Edits to a minibinder against a TIGR04255 family protein

Target sequence: MDLLQVIVELRHSMPLKLFTPYEDLFRSLTGKELPEKELALPGFQLNIAEKQMRIVVDPRRTAIVLGDVPNIGYCVDNVMAVFRKISELAKLPPLSRLGERSYWIEESKISFDELVSTYKKLVYKPINIIGESIDVGASFILASGEYKANIAFGPMELPRLESMLTFKPPKLPKVATFLDVDYYLGIEQKEITERILHDFVSSGLNYASEQSKRLMSLFEEVKQ

Starting binder sequence: MSLLKKMFYDYNIVIAKILVVLIKFEGEEMEKEVEKLIKELDKVLKKISKELGAKSYELKYEIDPEKRKINIVIVHKFPNPSDFLEISHVLRGN

Backbone model:
Amino acid sequence: MDLLQVIVELRHSMPLKLFTPYEDLFRSLTGKELPEKELALPGFQLNIAEKQMRIVVDPRRTAIVLGDVPNIGYCVDNVMAVFRKISELAKLPPLSRLGERSYWIEESKISFDELVSTYKKLVYKPINIIGESIDVGASFILASGEYKANIAFGPMELPRLESMLTFKPPKLPKVATFLDVDYYLGIEQKEITERILHDFVSSGLNYASEQSKRLMSLFEEVKQ
Amino acid sequence: MSLLKKMFYDYNIVIAKILVVLIKFEGEEMEKEVEKLIKELDKVLKKISKELGAKSYELKYEIDPEKRKINIVIVHKFPNPSDFLEISHVLRGN
């Protein structure tokens, strides 16, 4: 399957002090401590269309979006480069979660209705108690060592596929199999290193790539 | 310290001053002091936008004096119209 988009998210366990030490500046200006209430909520969004990259920072998270990803190595390198630059600009607070969400597609040469019928035969046990379905999908939470993955897959049509993407590729299939891998690690306010982030990003994309291959093997059986 | 880092430091000082005004002043006096600081912010933004290589920038803000709140949204636009840098603040005095 082809990799369309990757989102790497660093979720903060407490508000981010991204652009300024508001506490220090407030104390310098007033001689008093800033109240404990969240009185300043900064947001930041940088869009770099040439790289199909968007960087989003708010009090809860720091996220990097990459579209039109040619390979896993390219994705890992760009995520690490952006993380290093962000770390130079601001000290990240303790993190609560690392997340990596990837979108994968495989073009279908059969119609959407035919693809739905194929999924009903191969992926799902028929459940007629609730009536006939006109669309299907599957969602699973899986463990992979210390990591977890929420995996969703099924038939997809072009209008819905476009609505899910941050960057619109020049060519998208009208009908496809869609795979959404949300790979994550819960952490308890631990200091994060470049090695930890690199290994997380790399392992998550390799995991998602392996799941895409396993999913496609089911369709190899049908073609026969 | 890089020139751009110095400019963002100056920017953040103005934002912190707006927060002080929201905490310290009320009503019409607060609005007047915030408007002065918005003019100061705009001067700093003009320098930042030029240093970033932006084509233009927009500064939008809304003051709610009853809630002692200001919303600020700044967008730097680049020669490639798909490129942008957006910075936002929600500041409250209470």

All structures and changes in binding described here are predictions from a computational model, not measurements.

1. K17W/L85E/L91F is predicted to be strongly deleterious relative to the starting binder, the first parent. The design cannot be placed reliably on the target. In the parent, Leu85 and Leu91 of binder strand 3 rest against target Phe44/Leu46 and Ala40, respectively, while Lys17 of helix 1 grazes target Leu29. A charge beside Phe44 and Leu46 is plausibly costly, though the added aromatic bulk could also matter.

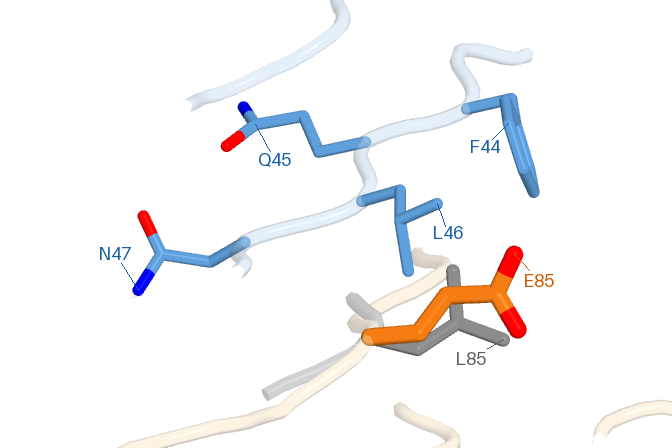
L85E beside target Phe44, Gln45, Leu46 and Asn47, with the old side chain gray, the new one orange and target residues blue. Throughout, dashed lines are the polar contacts of just the one model drawn; the text goes by what most predictions agree on, which may be fewer bonds.

2. L19A/D83T/R92K is expected to hurt, and its binding mode is uncertain. The parent's Leu19 contacts target Leu39, its loop residue Asp83 hydrogen-bonds to the backbone of target Ala49, and its Arg92 pairs backbones with target Leu39. Alanine offers less hydrophobic surface and threonine lacks the carboxylate, so either could contribute.

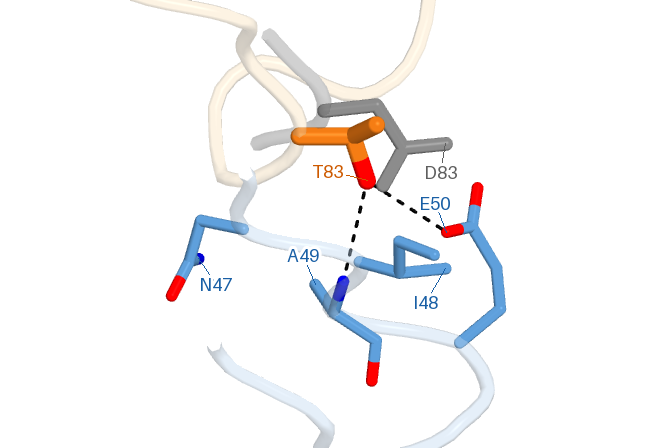
D83T near target Asn47, Ile48, Ala49 and Glu50.

3. S82G/R92V is expected to help greatly and becomes the parent. Binder Gly82 keeps the backbone hydrogen bond to target Asn47, while Val92 trades backbone pairing with target Leu39 for a nonpolar contact. Binder Asn12 now touches and hydrogen-bonds to target Tyr22, and binder Ile87 meets target Phe44. Glycine may let the loop settle more easily, but the edits are not tested separately.

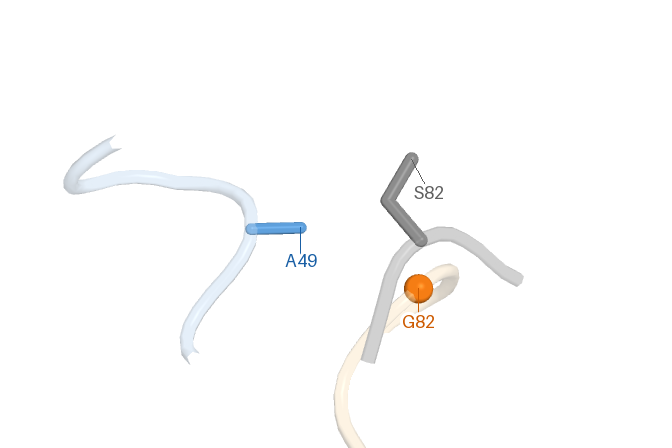
S82G near target Ala49.

4. For L19E/V20S, the prediction is deleterious. Binder Val20 lies against target Phe26, Leu29 and Thr30, whereas serine only brushes Thr30. Binder Glu19 hydrogen-bonds to target Tyr22 and contacts Phe26, but the Asn12 bond to Tyr22 disappears. Two polar side chains probably suit this largely hydrophobic patch poorly, despite the new bond.

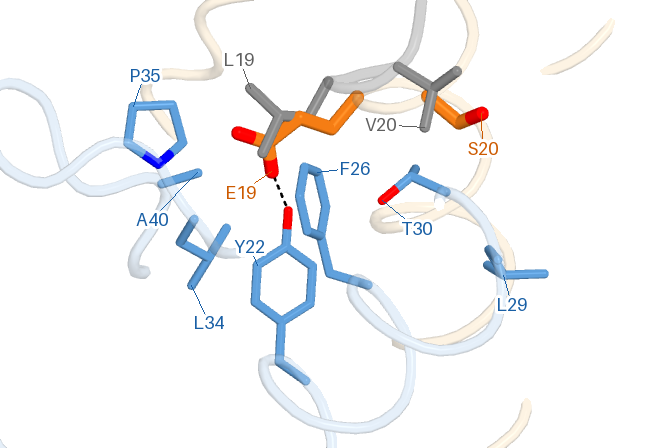
L19E/V20S facing target Tyr22, Phe26, Leu29, Thr30 and Leu34.

5. F84R/E86K is expected to hurt substantially. Both binder strand positions keep their backbone bonds, to target Asn47 and Gln45 respectively, but Phe84's side-chain contact with Asn47 is lost, as is binder Gly82's bond to it. Added positive charge near target Arg54 may also be unfavorable.

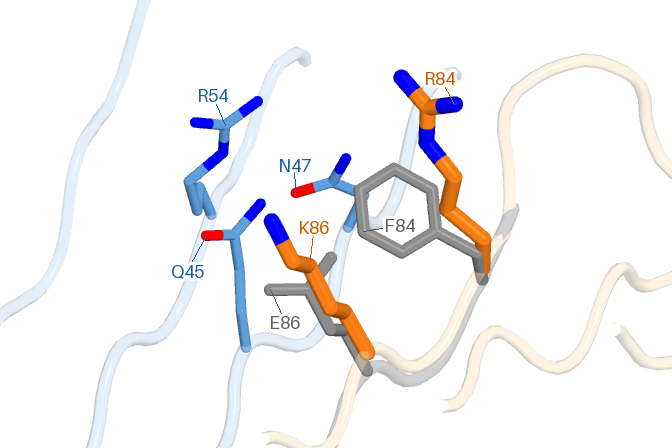
F84R/E86K opposite target Gln45, Asn47 and Arg54.

6. A strongly deleterious effect is predicted for V20I/G82S/E86P, with no dependable bound structure. Proline lacks the amide hydrogen that binder Glu86 can offer in pairing with target Gln45, making it a likely cause. The design also removes the loop glycine and enlarges binder Val20 against target Phe26, Leu29 and Thr30.

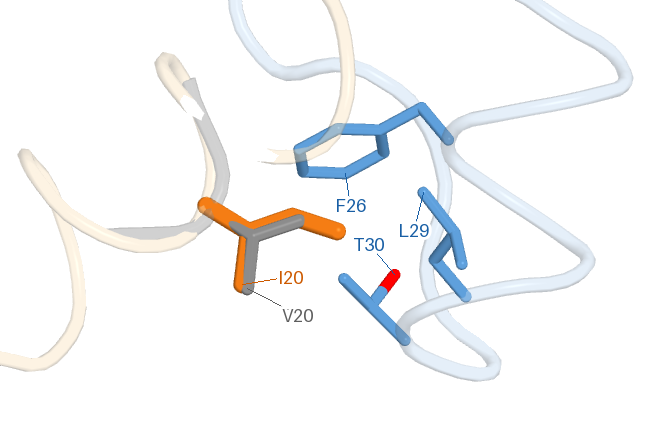
V20I laid onto the parent's pose, beside target Phe26, Leu29 and Thr30.

7. N12Q/D83E/N94S is predicted to be highly deleterious. Binder Gln12 still bonds to the backbone of target Phe19 but loses asparagine's bond to Tyr22. Binder Glu83 gives up the bond to target Ala49, and Ser94 sheds only marginal contacts at the binder's tail. The first two edits preserve chemistry while adding a methylene, suggesting that reach matters.

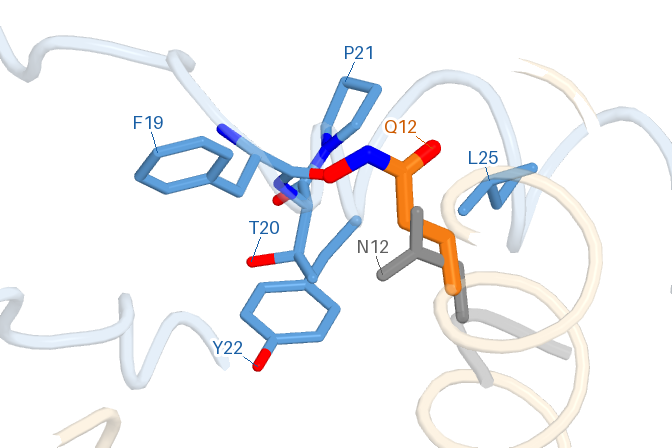
N12Q among target Phe19, Thr20, Pro21 and Tyr22.

8. D83I/E86T is expected to hurt considerably. Binder Ile83 contacts target Ile48 but cannot reproduce aspartate's bond to the Ala49 backbone. Binder Gly82 shifts its bond from target Asn47 to Ala49, while Thr86 stays paired with target Gln45. The new hydrophobic contact apparently does not compensate for the altered loop bonding or the loss of two acidic residues.

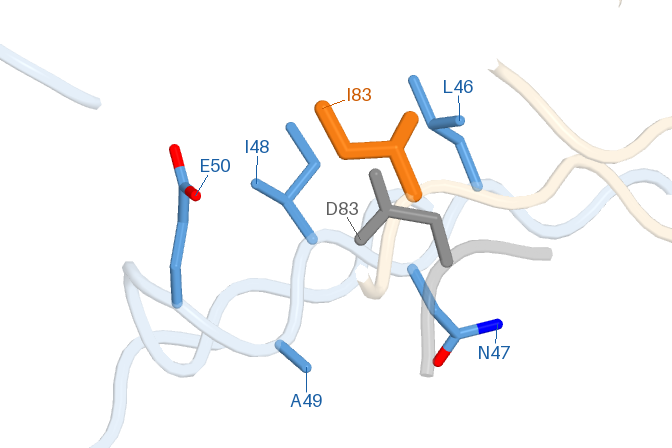
D83I near target Asn47, Ile48 and Ala49.

9. With I15M/L19K/F84A, predicted binding suffers greatly, and the complex is too uncertain to interpret. In the parent, Ile15 rests on target Tyr22, Leu19 lies near target Phe26, Leu34 and Ala40, and Phe84 covers target Asn47. A charge in that nonpolar patch and removal of the ring are both plausible liabilities.

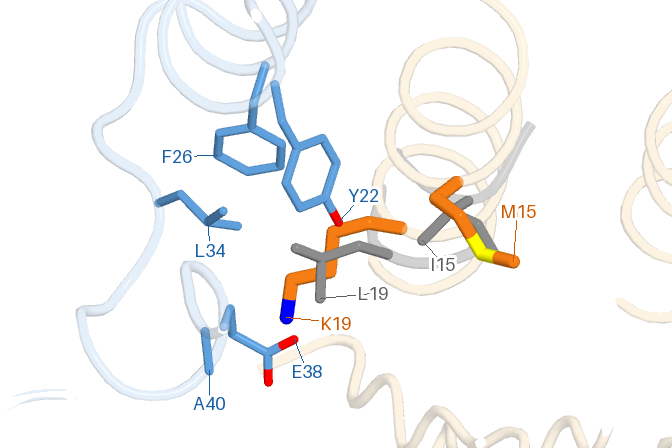
I15M/L19K near target Tyr22, Phe26, Leu34 and Ala40.

10. Y11E/I13L/V92R is predicted to be strongly beneficial and becomes the parent. Binder Leu13 contacts target Leu29 where isoleucine contacted Leu25, and the restored Arg92 regains backbone pairing with target Leu39. Glu11 makes no lasting contact, but Tyr11 had only skimmed target Tyr22. Binder Lys17, Leu19 and Leu85 gain contacts with target Leu29, Leu39 and Phe44, respectively, while the Asn12 and Ile87 contacts gained in design 3 lapse. Better seating of helix 1 and fuller strand pairing may together explain the gain.

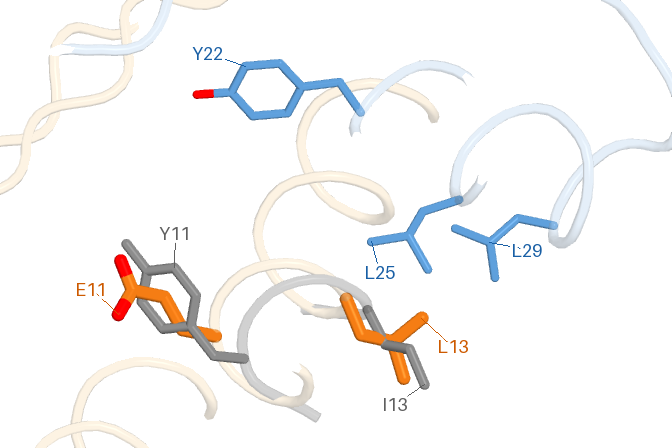
Y11E/I13L beside target Tyr22, Leu25 and Leu29.

11. L19Y/V90N/L91Y is expected to hurt severely. Binder Tyr19 holds none of leucine's contacts with target Phe26, Leu34 and Leu39, and Asn90 loses the backbone bond to target Leu41. Tyr91 stays against target Ala40, but binder His89 no longer bonds to target Tyr22. The larger rings may push this end of the interface apart.

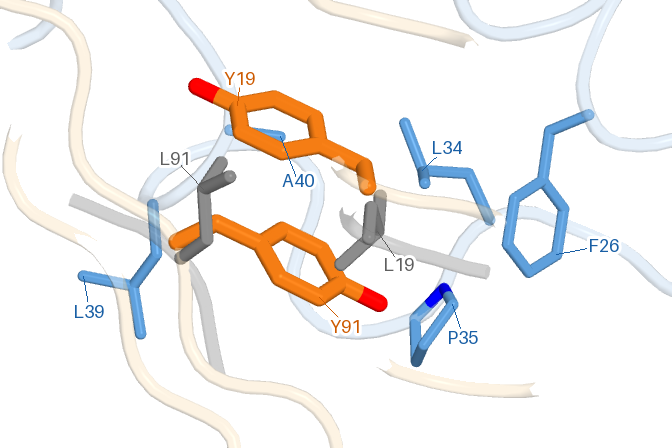
L19Y/L91Y near target Phe26, Leu34, Leu39 and Ala40.

12. Y9Q/N94D is predicted to be deleterious. Binder Gln9 loses the tyrosine's contact with target Leu25, and binder Phe8 and Ile87 both come away from target Phe19. Asp94 remains peripheral, although it brings negative charge near target Glu36. Loosening of the helix 1 contacts is a plausible explanation.

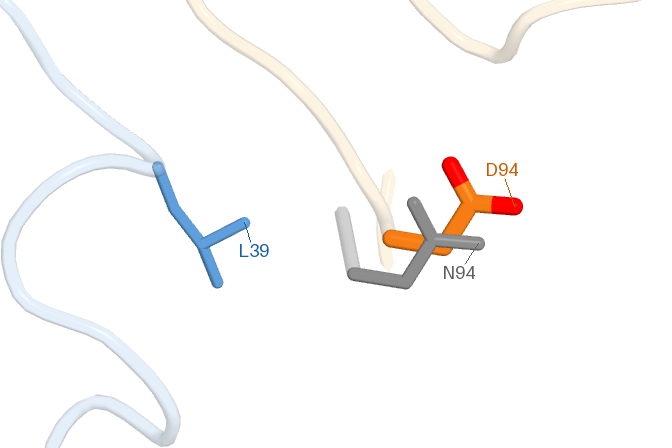
N94D near target Leu39.

13. V90N/R92M is expected to hurt. Both binder positions keep their backbone bonds, to target Leu41 and Leu39 respectively, so the contacts do not explain the result. Asparagine generally favors strands less than valine, but here it does not break the pairing as seen in design 11.

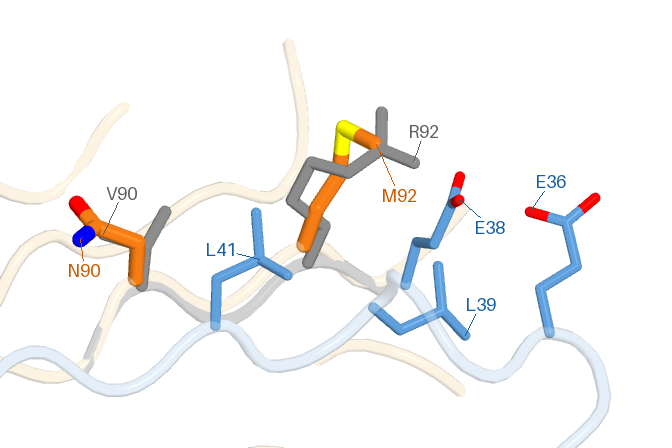
V90N/R92M alongside target Glu36, Glu38, Leu39 and Leu41.

14. The effect of A16I/G82H/L91M is predicted to be strongly deleterious, and no reliable complex emerges. The parent's Ala16 sits against target Leu25, where isoleucine may be too large. Histidine could restrict the binder loop near target Asn47, and methionine alters the surface meeting target Ala40. The effects cannot be separated.

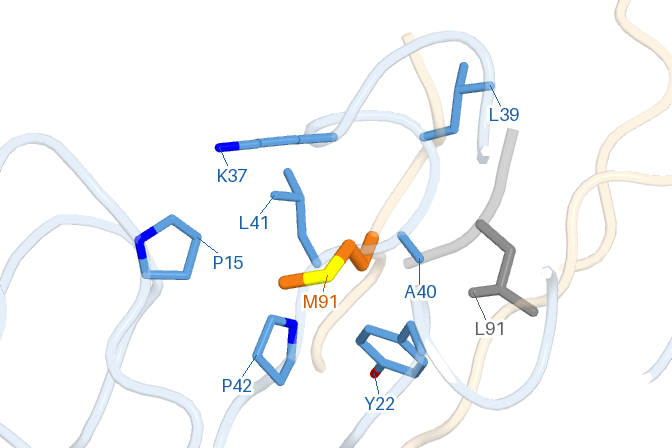
L91M laid onto the parent's pose, near target Tyr22, Leu39, Ala40 and Leu41.

15. Y9D/H89T is expected to hurt. Binder Asp9 leaves target Leu25, and binder Phe8 again loses target Phe19, as in design 12. Thr89 appears too short to maintain histidine's hydrogen bond and close contact with target Tyr22. Binder Leu19 and Leu85 also lose target Phe26 and Phe44, respectively, suggesting wider loosening.

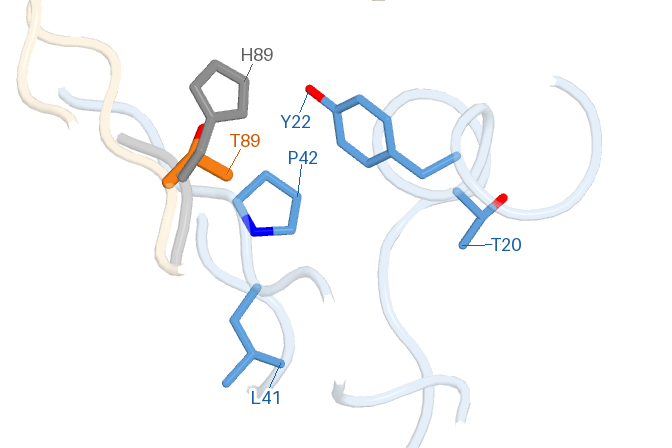
H89T near target Thr20, Tyr22, Leu41 and Pro42.

Design 10 is the best overall, with a confidently modelled interface and much better predicted binding than the start. Its net edits are Y11E/I13L/S82G, since position 92 returns to arginine.

Final binder sequence: MSLLKKMFYDENLVIAKILVVLIKFEGEEMEKEVEKLIKELDKVLKKISKELGAKSYELKYEIDPEKRKINIVIVHKFPNPGDFLEISHVLRGN

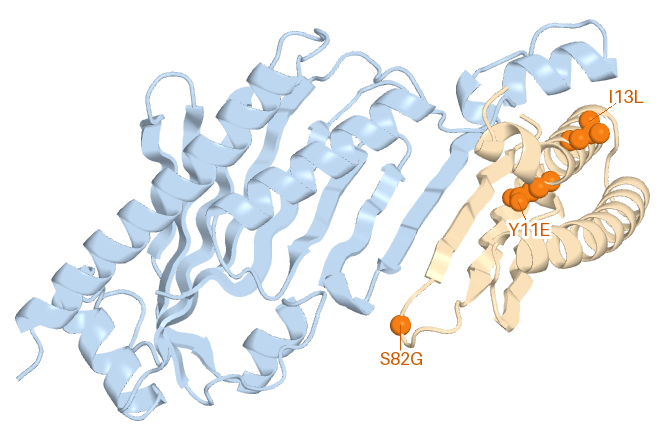
The final complex, with the target pale blue, the binder pale orange and side chains that differ from the start as orange spheres.

The predictions favor a binder that pairs a strand with the target and covers the adjoining hydrophobic surface with a helix. Binder positions 84, 86, 88, 90 and 92 bond backbone to backbone with target Asn47, Gln45, Gly43, Leu41 and Leu39. Along this strand, the favored design has Phe84 against target Asn47 and Arg54, Leu85 against Phe44 and Leu46, and Leu91 against Ala40. On the helix, binder Phe8 and Tyr9 supply rings for target Phe19 and Leu25, while Leu13, Ile15, Ala16, Leu19, Val20 and Ile23 supply aliphatic surface for target Tyr22, Leu25, Phe26, Leu29, Thr30, Leu34 and Leu39. Binder Asn12, Asp83 and His89 provide hydrogen bonds to the target's Phe19 backbone, Ala49 backbone and Tyr22, with glycine favored at loop position 82.

Because every design combines edits, these preferences are inferences. The predictions argue against proline in the pairing strand, charge at binder position 85, polar replacements for Tyr9, extra bulk at 16 or 91, and replacing Asn12, Asp83, Phe84, Glu86 or His89. Binder Leu19 also looks best left alone, as designs with smaller, charged or aromatic residues there are all predicted to bind less well.